# Minibinder edits against an HTH luxR-type domain-containing protein

The target is an HTH luxR-type domain-containing protein from a Bacteroidota bacterium.

Target sequence: MANNKIHHTNKKSSPISELSDQSKRTEAVSMALNIIQKNESLKALSMKIDKFRANPKFAVCYSELFELQNMIRETLQLDKDRDTFQLYVRENNNLFYSALYNKYPNLTPSEIRLSSLIRLDLSSKEIASILNISSKSVEMNRYRLRKKMQLSGKVNLSDFIRNI

Starting binder: MSKKEFIDLIIKAIDKLDELIAEVRKEAPKDSGDDDDNEEYKELEDTLKEAKSELEADLKEQIIEFIEEEEKDDDDD

Modelled complex:
Amino acid sequence: MANNKIHHTNKKSSPISELSDQSKRTEAVSMALNIIQKNESLKALSMKIDKFRANPKFAVCYSELFELQNMIRETLQLDKDRDTFQLYVRENNNLFYSALYNKYPNLTPSEIRLSSLIRLDLSSKEIASILNISSKSVEMNRYRLRKKMQLSGKVNLSDFIRNI
Amino acid sequence: MSKKEFIDLIIKAIDKLDELIAEVRKEAPKDSGDDDDNEEYKELEDTLKEAKSELEADLKEQIIEFIEEEEKDDDDD
Repeated sequence: MANNKIHHTNKKSSPISELSDQSKRTEAVSMALNIIQKNESLKALSMKIDKFRANPKFAVCYSELFELQNMIRETLQLDKDRDTFQLYVRENNNLFYSALYNKYPNLTPSEIRLSSLIRLDLSSKEIASILNISSKSVEMNRYRLRKKMQLSGKVNLSDFIRNI
Repeated sequence: MSKKEFIDLIIKAIDKLDELIAEVRKEAPKDSGDDDDNEEYKELEDTLKEAKSELEADLKEQIIEFIEEEEKDDDDD
């Protein structure tokens, strides 16, 4: 007579709603990492431009190069005002990015991005979604990254990256 | 700043980069046998092209987000 239905349904969140939340999270992580990588690239480029502005050979371009640097600086400032989730991803990756560049200067932008995603404890499925590639391709890229970092077969890549 | 204003800023920066790339090409030595001068002009041009590439990728992404946000504003008409 007592029919106790356990009401632990996916009613609070439909499968579609749940998928949408996961998709929004992976998209926000991807955007935050793109912003971080762009910011580091633009900062490095602006430093190179300073060197050209110090060179009398390029005097005809001085004010235009300065104006460009101001535009670049303005885009960098506006990116800092992104939402809380992107700020969280940025804070977790800033020191890591610097450590990677110092320890492995030969990593490509792709390899740095993959390392950052691994650092954030994202699943291979989430990484595949963010990178817009198959999970099989994620595993191949992880293998290549291990080889480039010269890790022995006993060393777990995710644990190694988390401790950099 | 609105999304539109941010997109406009990126467009302005790309336009400035196009002008600078053309100016650098105009100033570069054309019959260079040699020399370190060509390397410096080439390095500046490559630096500007790389900055343009970064901003073009960002512009594309910002435009896509802008369009998607407009579609989500649900016009059930």

All structures and binding outcomes here are computed predictions, not measurements.

## Round 1: L9N/E27F/E61K

The starting binder is the first template, the running best on which edits are made. Its L9 touches target E74 and T75, its E27 touches target V60, and its E61 has no steady partner. Predicted affinity decreases sharply, and the edits are dropped. The variant cannot be placed reliably on the target. Asparagine may cost both nonpolar contact and helix stability, but no edit is isolated.

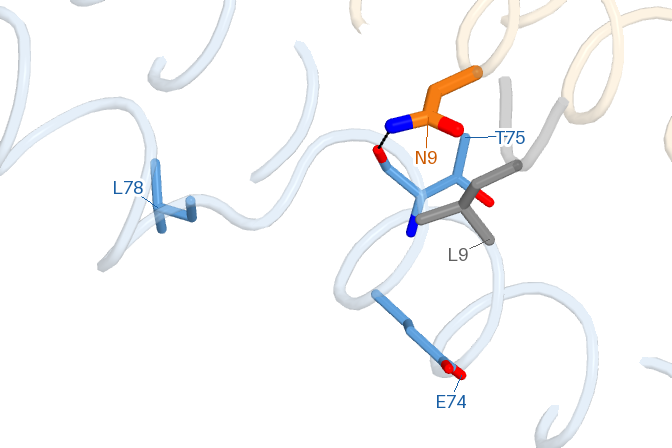
L9N near target E74, T75 and L78, with the old side chain gray, the new one orange and target residues blue. These views use one predicted model apiece and draw its polar contacts as dashes; some don't hold up in repeat predictions, and the text doesn't count them.

## Round 2: E54H

Binder E54, on helix 2, hydrogen-bonds to target S41. Predicted affinity is about unchanged, so the template stays. Histidine still rests against S41 without the hydrogen bond, suggesting that this bond contributes little.

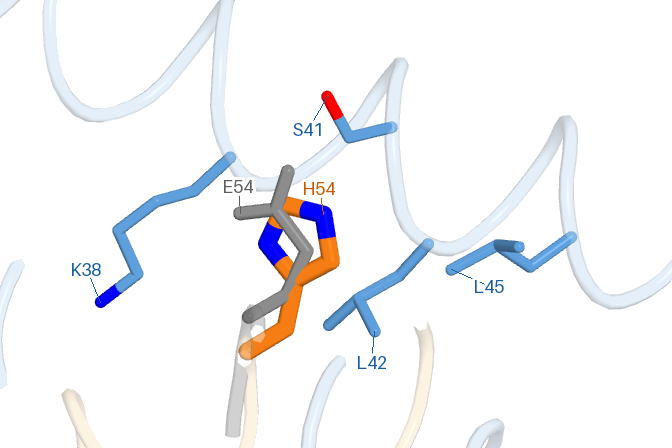
E54H with target K38, S41, L42 and L45.

## Round 3: A13V/E23G/E61Q

On helix 1, A13 touches target M71 and E23 grazes target V60 and C61; binder E61 has no stable contact. The combination is computed to be unfavorable and is discarded. V13 keeps the methionine contact, G23 and Q61 engage nothing steadily, and the binder shifts. Valine and glycine both suit helices less well than the residues they replace, which may contribute.

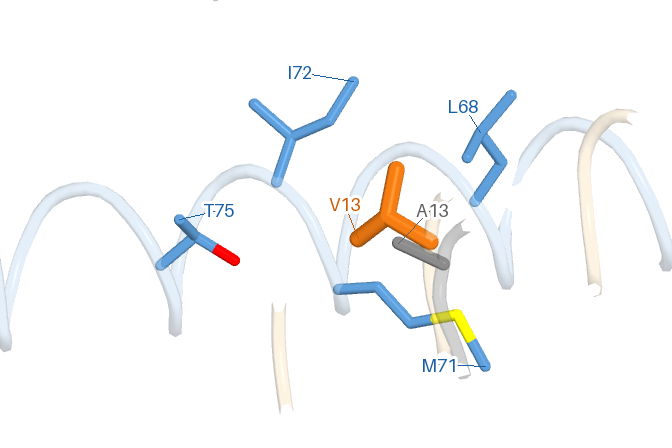
A13V with target L68, M71, I72 and T75.

## Round 4: E50M

E50, on binder helix 2, lies against target L45. The edit is computed to be neutral and is not kept. Methionine only brushes target K48, so its nonpolar side chain probably gains little burial.

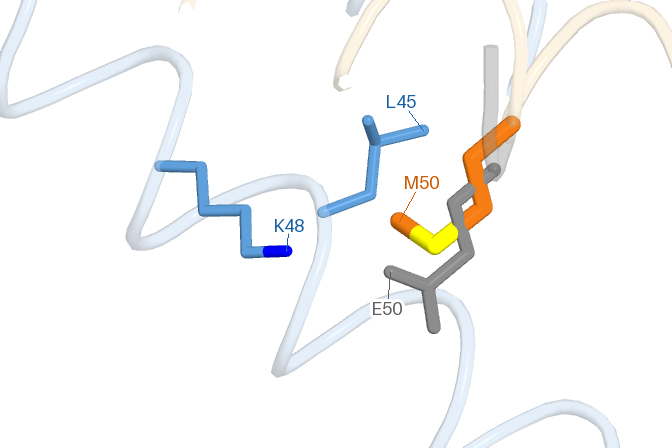
E50M beside target L45 and K48.

## Round 5: E23M

Binder E23 makes only glancing contact with target V60 and C61. Predicted affinity increases, and E23M enters the template. Methionine settles against target C61 and E64, although binder E19 now lies near the like-charged E64. A flexible, uncharged side chain likely covers this patch better than a carboxylate beside another acid.

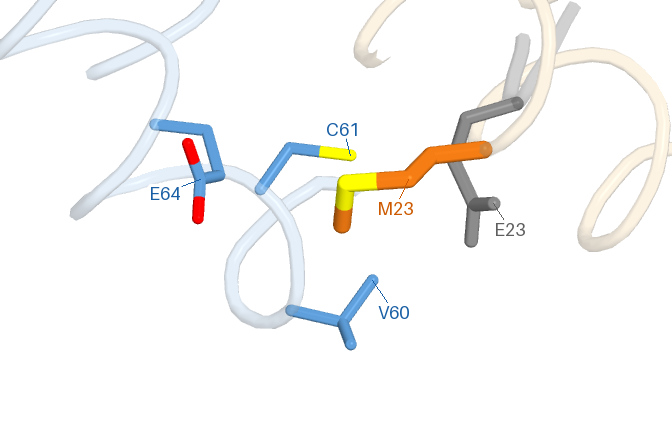
E23M with target V60, C61 and E64.

## Round 6: L20V/E54N

L20, on binder helix 1, sits against target E64, L65 and L68, while binder E54 now just grazes target S41. Predicted affinity decreases, leaving the template as it is. V20 reaches only target E64, and N54 has no steady partner. The shorter valine's loss of the target leucines is a plausible cause, though E54N may share responsibility.

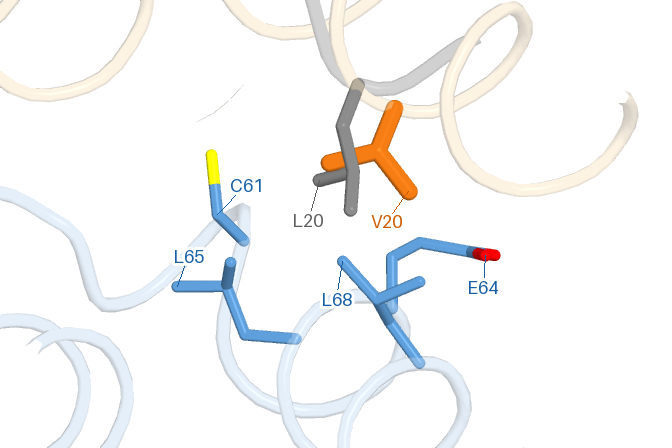
L20V with target C61, E64, L65 and L68.

## Round 7: L44P/Q62V

On helix 2, L44 contacts target F52 and F58, and binder Q62 hydrogen-bonds to target D81. This pair is computed to be strongly unfavorable and is dropped. No dependable binding arrangement emerges. Proline probably disrupts the helix where it meets the aromatic rings, but valine also cannot make glutamine's hydrogen bond.

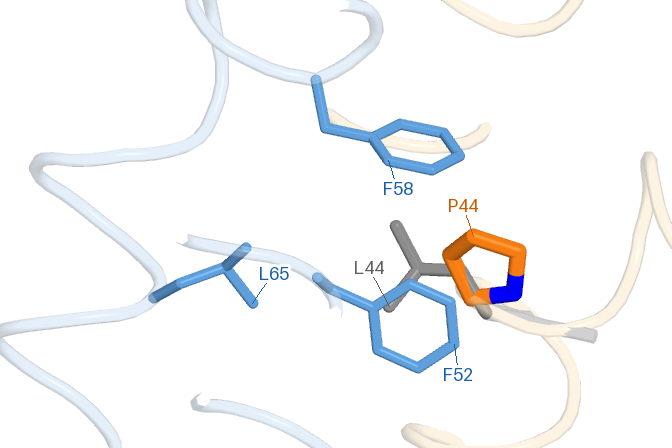
L44P laid onto the template's pose, with target F52, F58 and L65.

## Round 8: T47D

Binder T47, on helix 2, touches target K48 and F52. Predicted affinity decreases steeply, so threonine stays. The binder's placement becomes uncertain. Despite the nearby lysine, this site is largely nonpolar, and burying a short, charged aspartate there is likely costly.

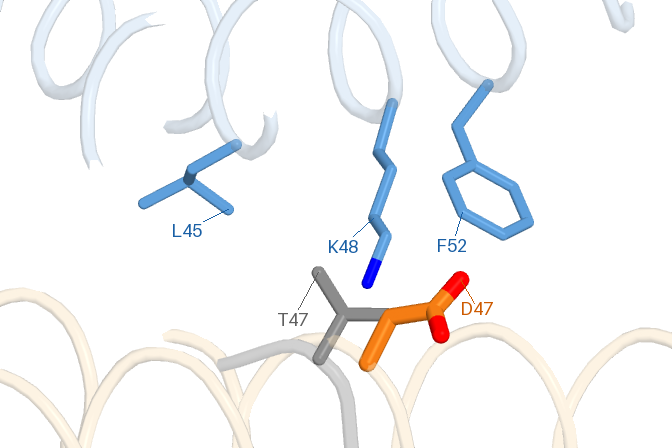
T47D with target L45, K48 and F52.

## Round 9: E43F

E43, on binder helix 2, leans on target F52. The edit is computed to be unfavorable and is set aside. Phenylalanine also contacts F52, while elsewhere binder K16 loses a salt bridge to target E64 and binder E40 trades contact with target F58 for a hydrogen bond to N55. These mixed changes give no clear explanation.

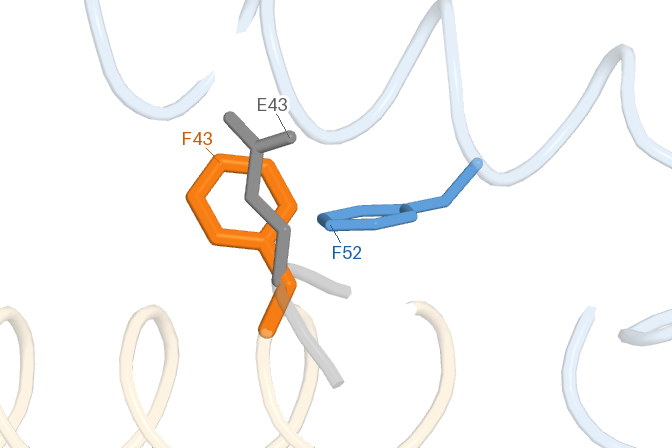
E43F beside target F52.

## Round 10: E65K

Binder E65, late in helix 2, sits near the like-charged target D81. With the charge reversed, predicted affinity decreases, and the template keeps glutamate. Lysine forms no salt bridge or other lasting contact. The contacts do not explain why removing an apparent repulsion hurts.

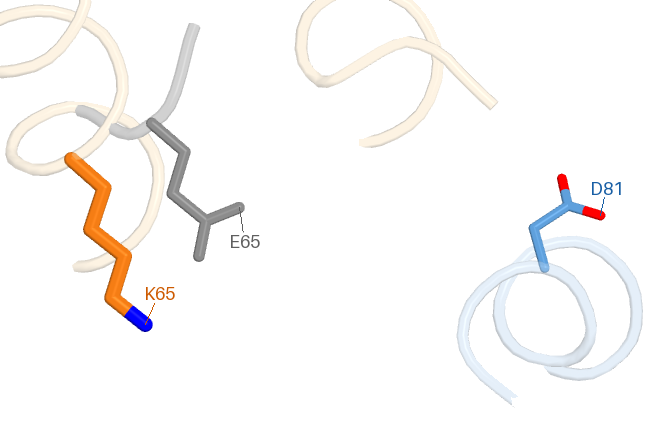
E65K near target D81.

## Round 11: A51P

A51, in the middle of binder helix 2, touches target L45. The edit is computed to be highly unfavorable and is rejected. The variant has no reliable docked position. Proline lacks the backbone amide hydrogen that a helix needs, so it probably distorts this part of the binding face.

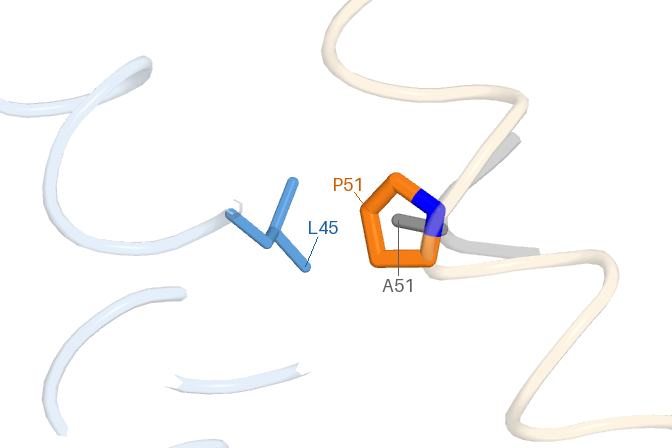
A51P laid onto the template's pose, with target L45.

## Round 12: F6L/L9V

Early in helix 1, F6 contacts target T75, L78, D79 and K80, and binder L9 contacts target E74 and T75. Predicted affinity increases, and both edits are carried forward. L6 retains target T75 and L78, while V9 retains target E74. Smaller nonpolar side chains may let this end seat more comfortably despite touching less, but neither edit can be credited alone.

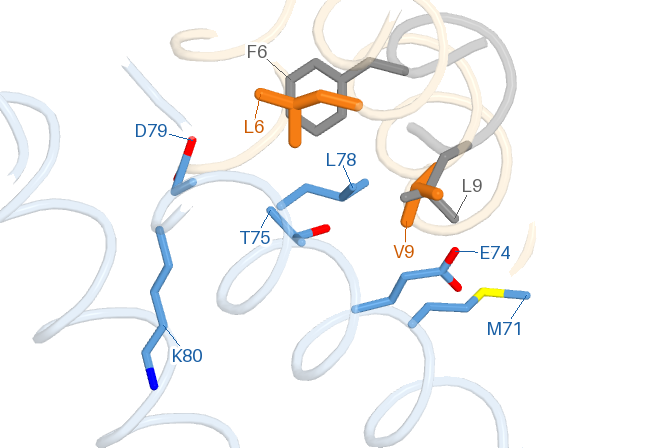
F6L/L9V with target E74, T75, L78, D79 and K80.

## Round 13: S2L/I10T/T47I

Binder S2 has no steady partner, I10 touches target T75, and binder T47 rests on target K48. Together the edits are computed to be favorable, and all join the template. L2 reaches target D81, T10 only skims target T75, and I47 nestles among target L45, K48, I49 and F52. Better filling of that nonpolar site would fit the result for aspartate in round 8, though T47I is not tested alone.

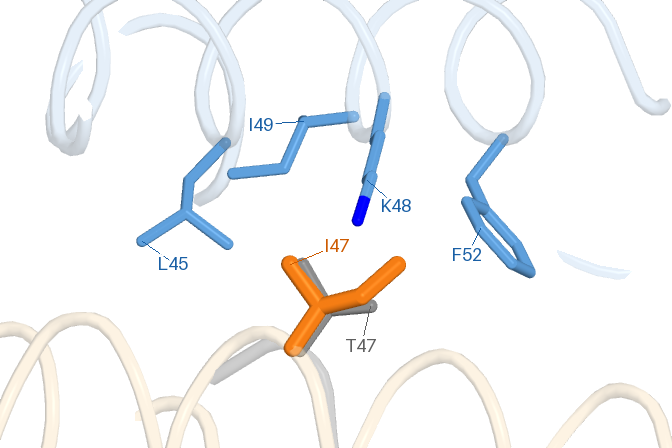
T47I with target L45, K48, I49 and F52.

## Round 14: L20K/M23I/L48K

Binder L20 contacts target E64, L65 and L68; binder M23 covers target V60, C61 and E64; and binder L48 grazes target I49, L65 and L68. Predicted affinity decreases, and the template stands. In a shifted pose, K20 forms a salt bridge with target E64 and a hydrogen bond to the V60 backbone, while binder I23 and K48 lack steady contacts. The new polar bonds apparently do not repay the lost nonpolar packing.

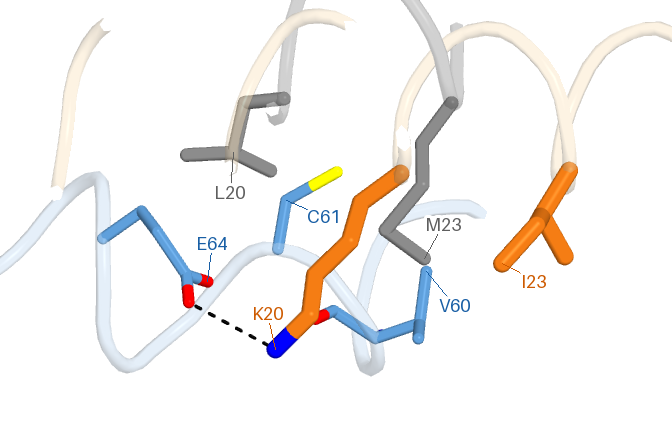
L20K/M23I with target V60, C61 and E64, the old binder laid onto the new pose.

## Round 15: K12Y/A13L/L55H

Binder K12 and A13 both touch target M71, and L55, on helix 2, meets target L42. The set is computed to be unfavorable and is not adopted. Each new residue keeps its predecessor's partner, and L13 also reaches target L42, but the binder moves and its L6 leaves target T75. Crowding around M71 or a polar histidine against L42 could be responsible.

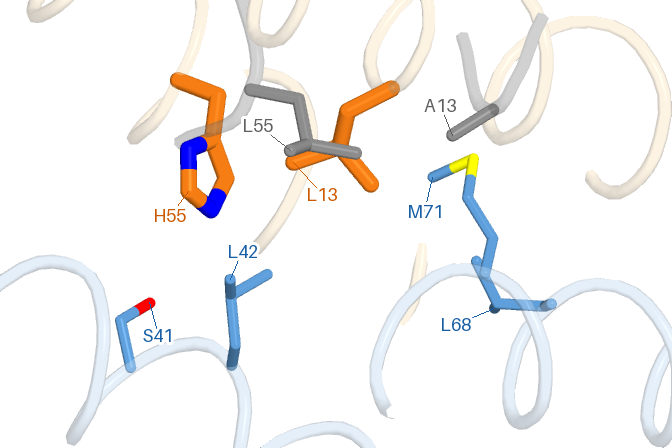
A13L/L55H with target S41, L42, L68 and M71.

## Round 16: L2K/L6A

Binder L2 touches target D81, and binder L6 touches target T75, L78 and R82. Predicted affinity holds roughly level, so both leucines stay. K2 forms a salt bridge with D81, while A6 keeps only L78. The charge pair may offset the lost packing, or neither change may matter much.

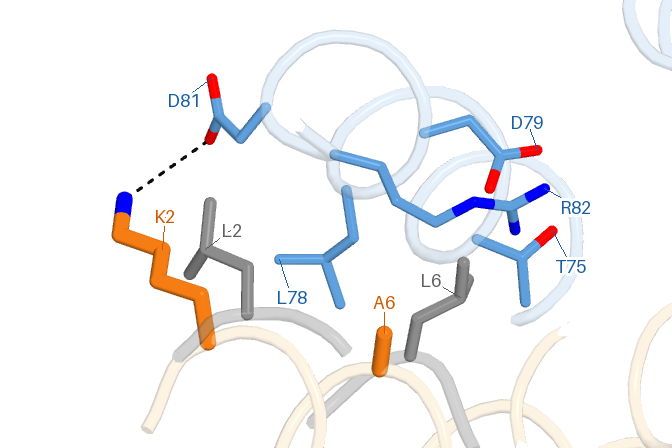
L2K/L6A with target T75, L78, D79, D81 and R82.

## Round 17: A51L

Binder A51 now lightly contacts target L42 and L45. The edit is computed to make little difference, and the template is retained. Leucine meets target L45 and I72, but binder I47 loses L45, among other changes. There seems to be room for a larger residue, which mostly redistributes contacts.

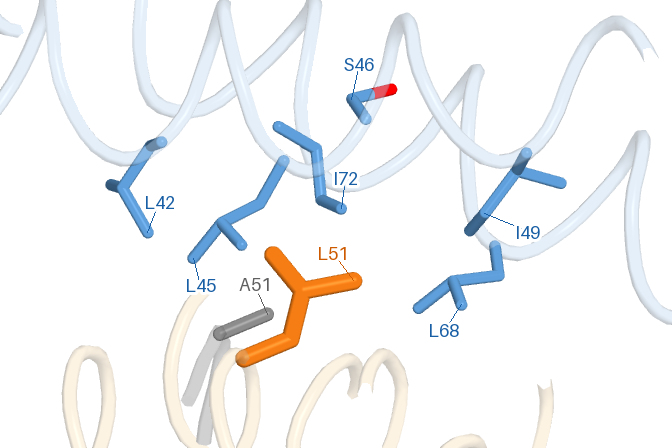
A51L with target L42, L45, I49 and I72.

## The final design: S2L/F6L/L9V/I10T/E23M/T47I

The best design combines the edits of rounds 5, 12 and 13. Its predicted affinity is far higher than the starting binder's, and its interface is modelled with confidence.

Final binder: MLKKELIDVTIKAIDKLDELIAMVRKEAPKDSGDDDDNEEYKELEDILKEAKSELEADLKEQIIEFIEEEEKDDDDD

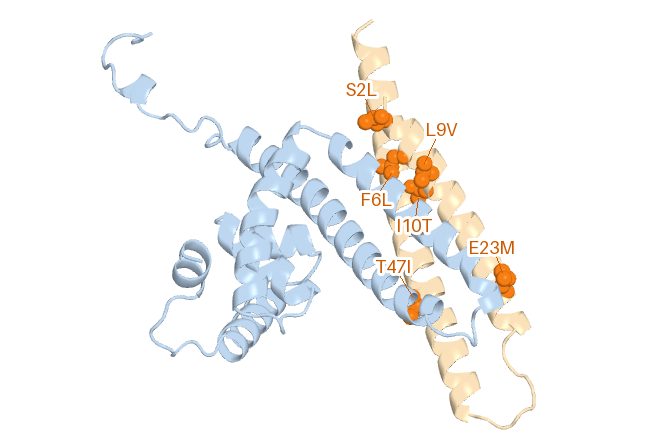
The final complex, with the target pale blue, the binder pale orange and side chains that differ from the start as orange spheres.

## What this target wants from a binder

The predictions favor two intact helices laying nonpolar side chains on the target's hydrophobic patches. On helix 1, that means moderately sized L6 and V9 at target T75 and L78, small A13 at target M71, leucines 17 and 20 at target L68, and M23 at target V60, C61 and E64. On helix 2, it means L44 at target F52 and F58, I47 among target L45, I49 and F52, and L55 at target L42. Only the gain from M23 is isolated; the other preferences rest on grouped edits or modelled contacts.

Salt bridges flank this core, joining binder K16 to target E64 and E67, binder D37 and E40 to target K57, and binder D58 and E65 to target R82. Glutamate is favored over phenylalanine at binder position 43, where it finally pairs with target K51, and over lysine at binder position 65.

The predictions argue most strongly against proline within helix 2 and aspartate at binder position 47. Less directly, they disfavor a shorter or charged residue at 20, a bulkier one at 13 and asparagine at 9.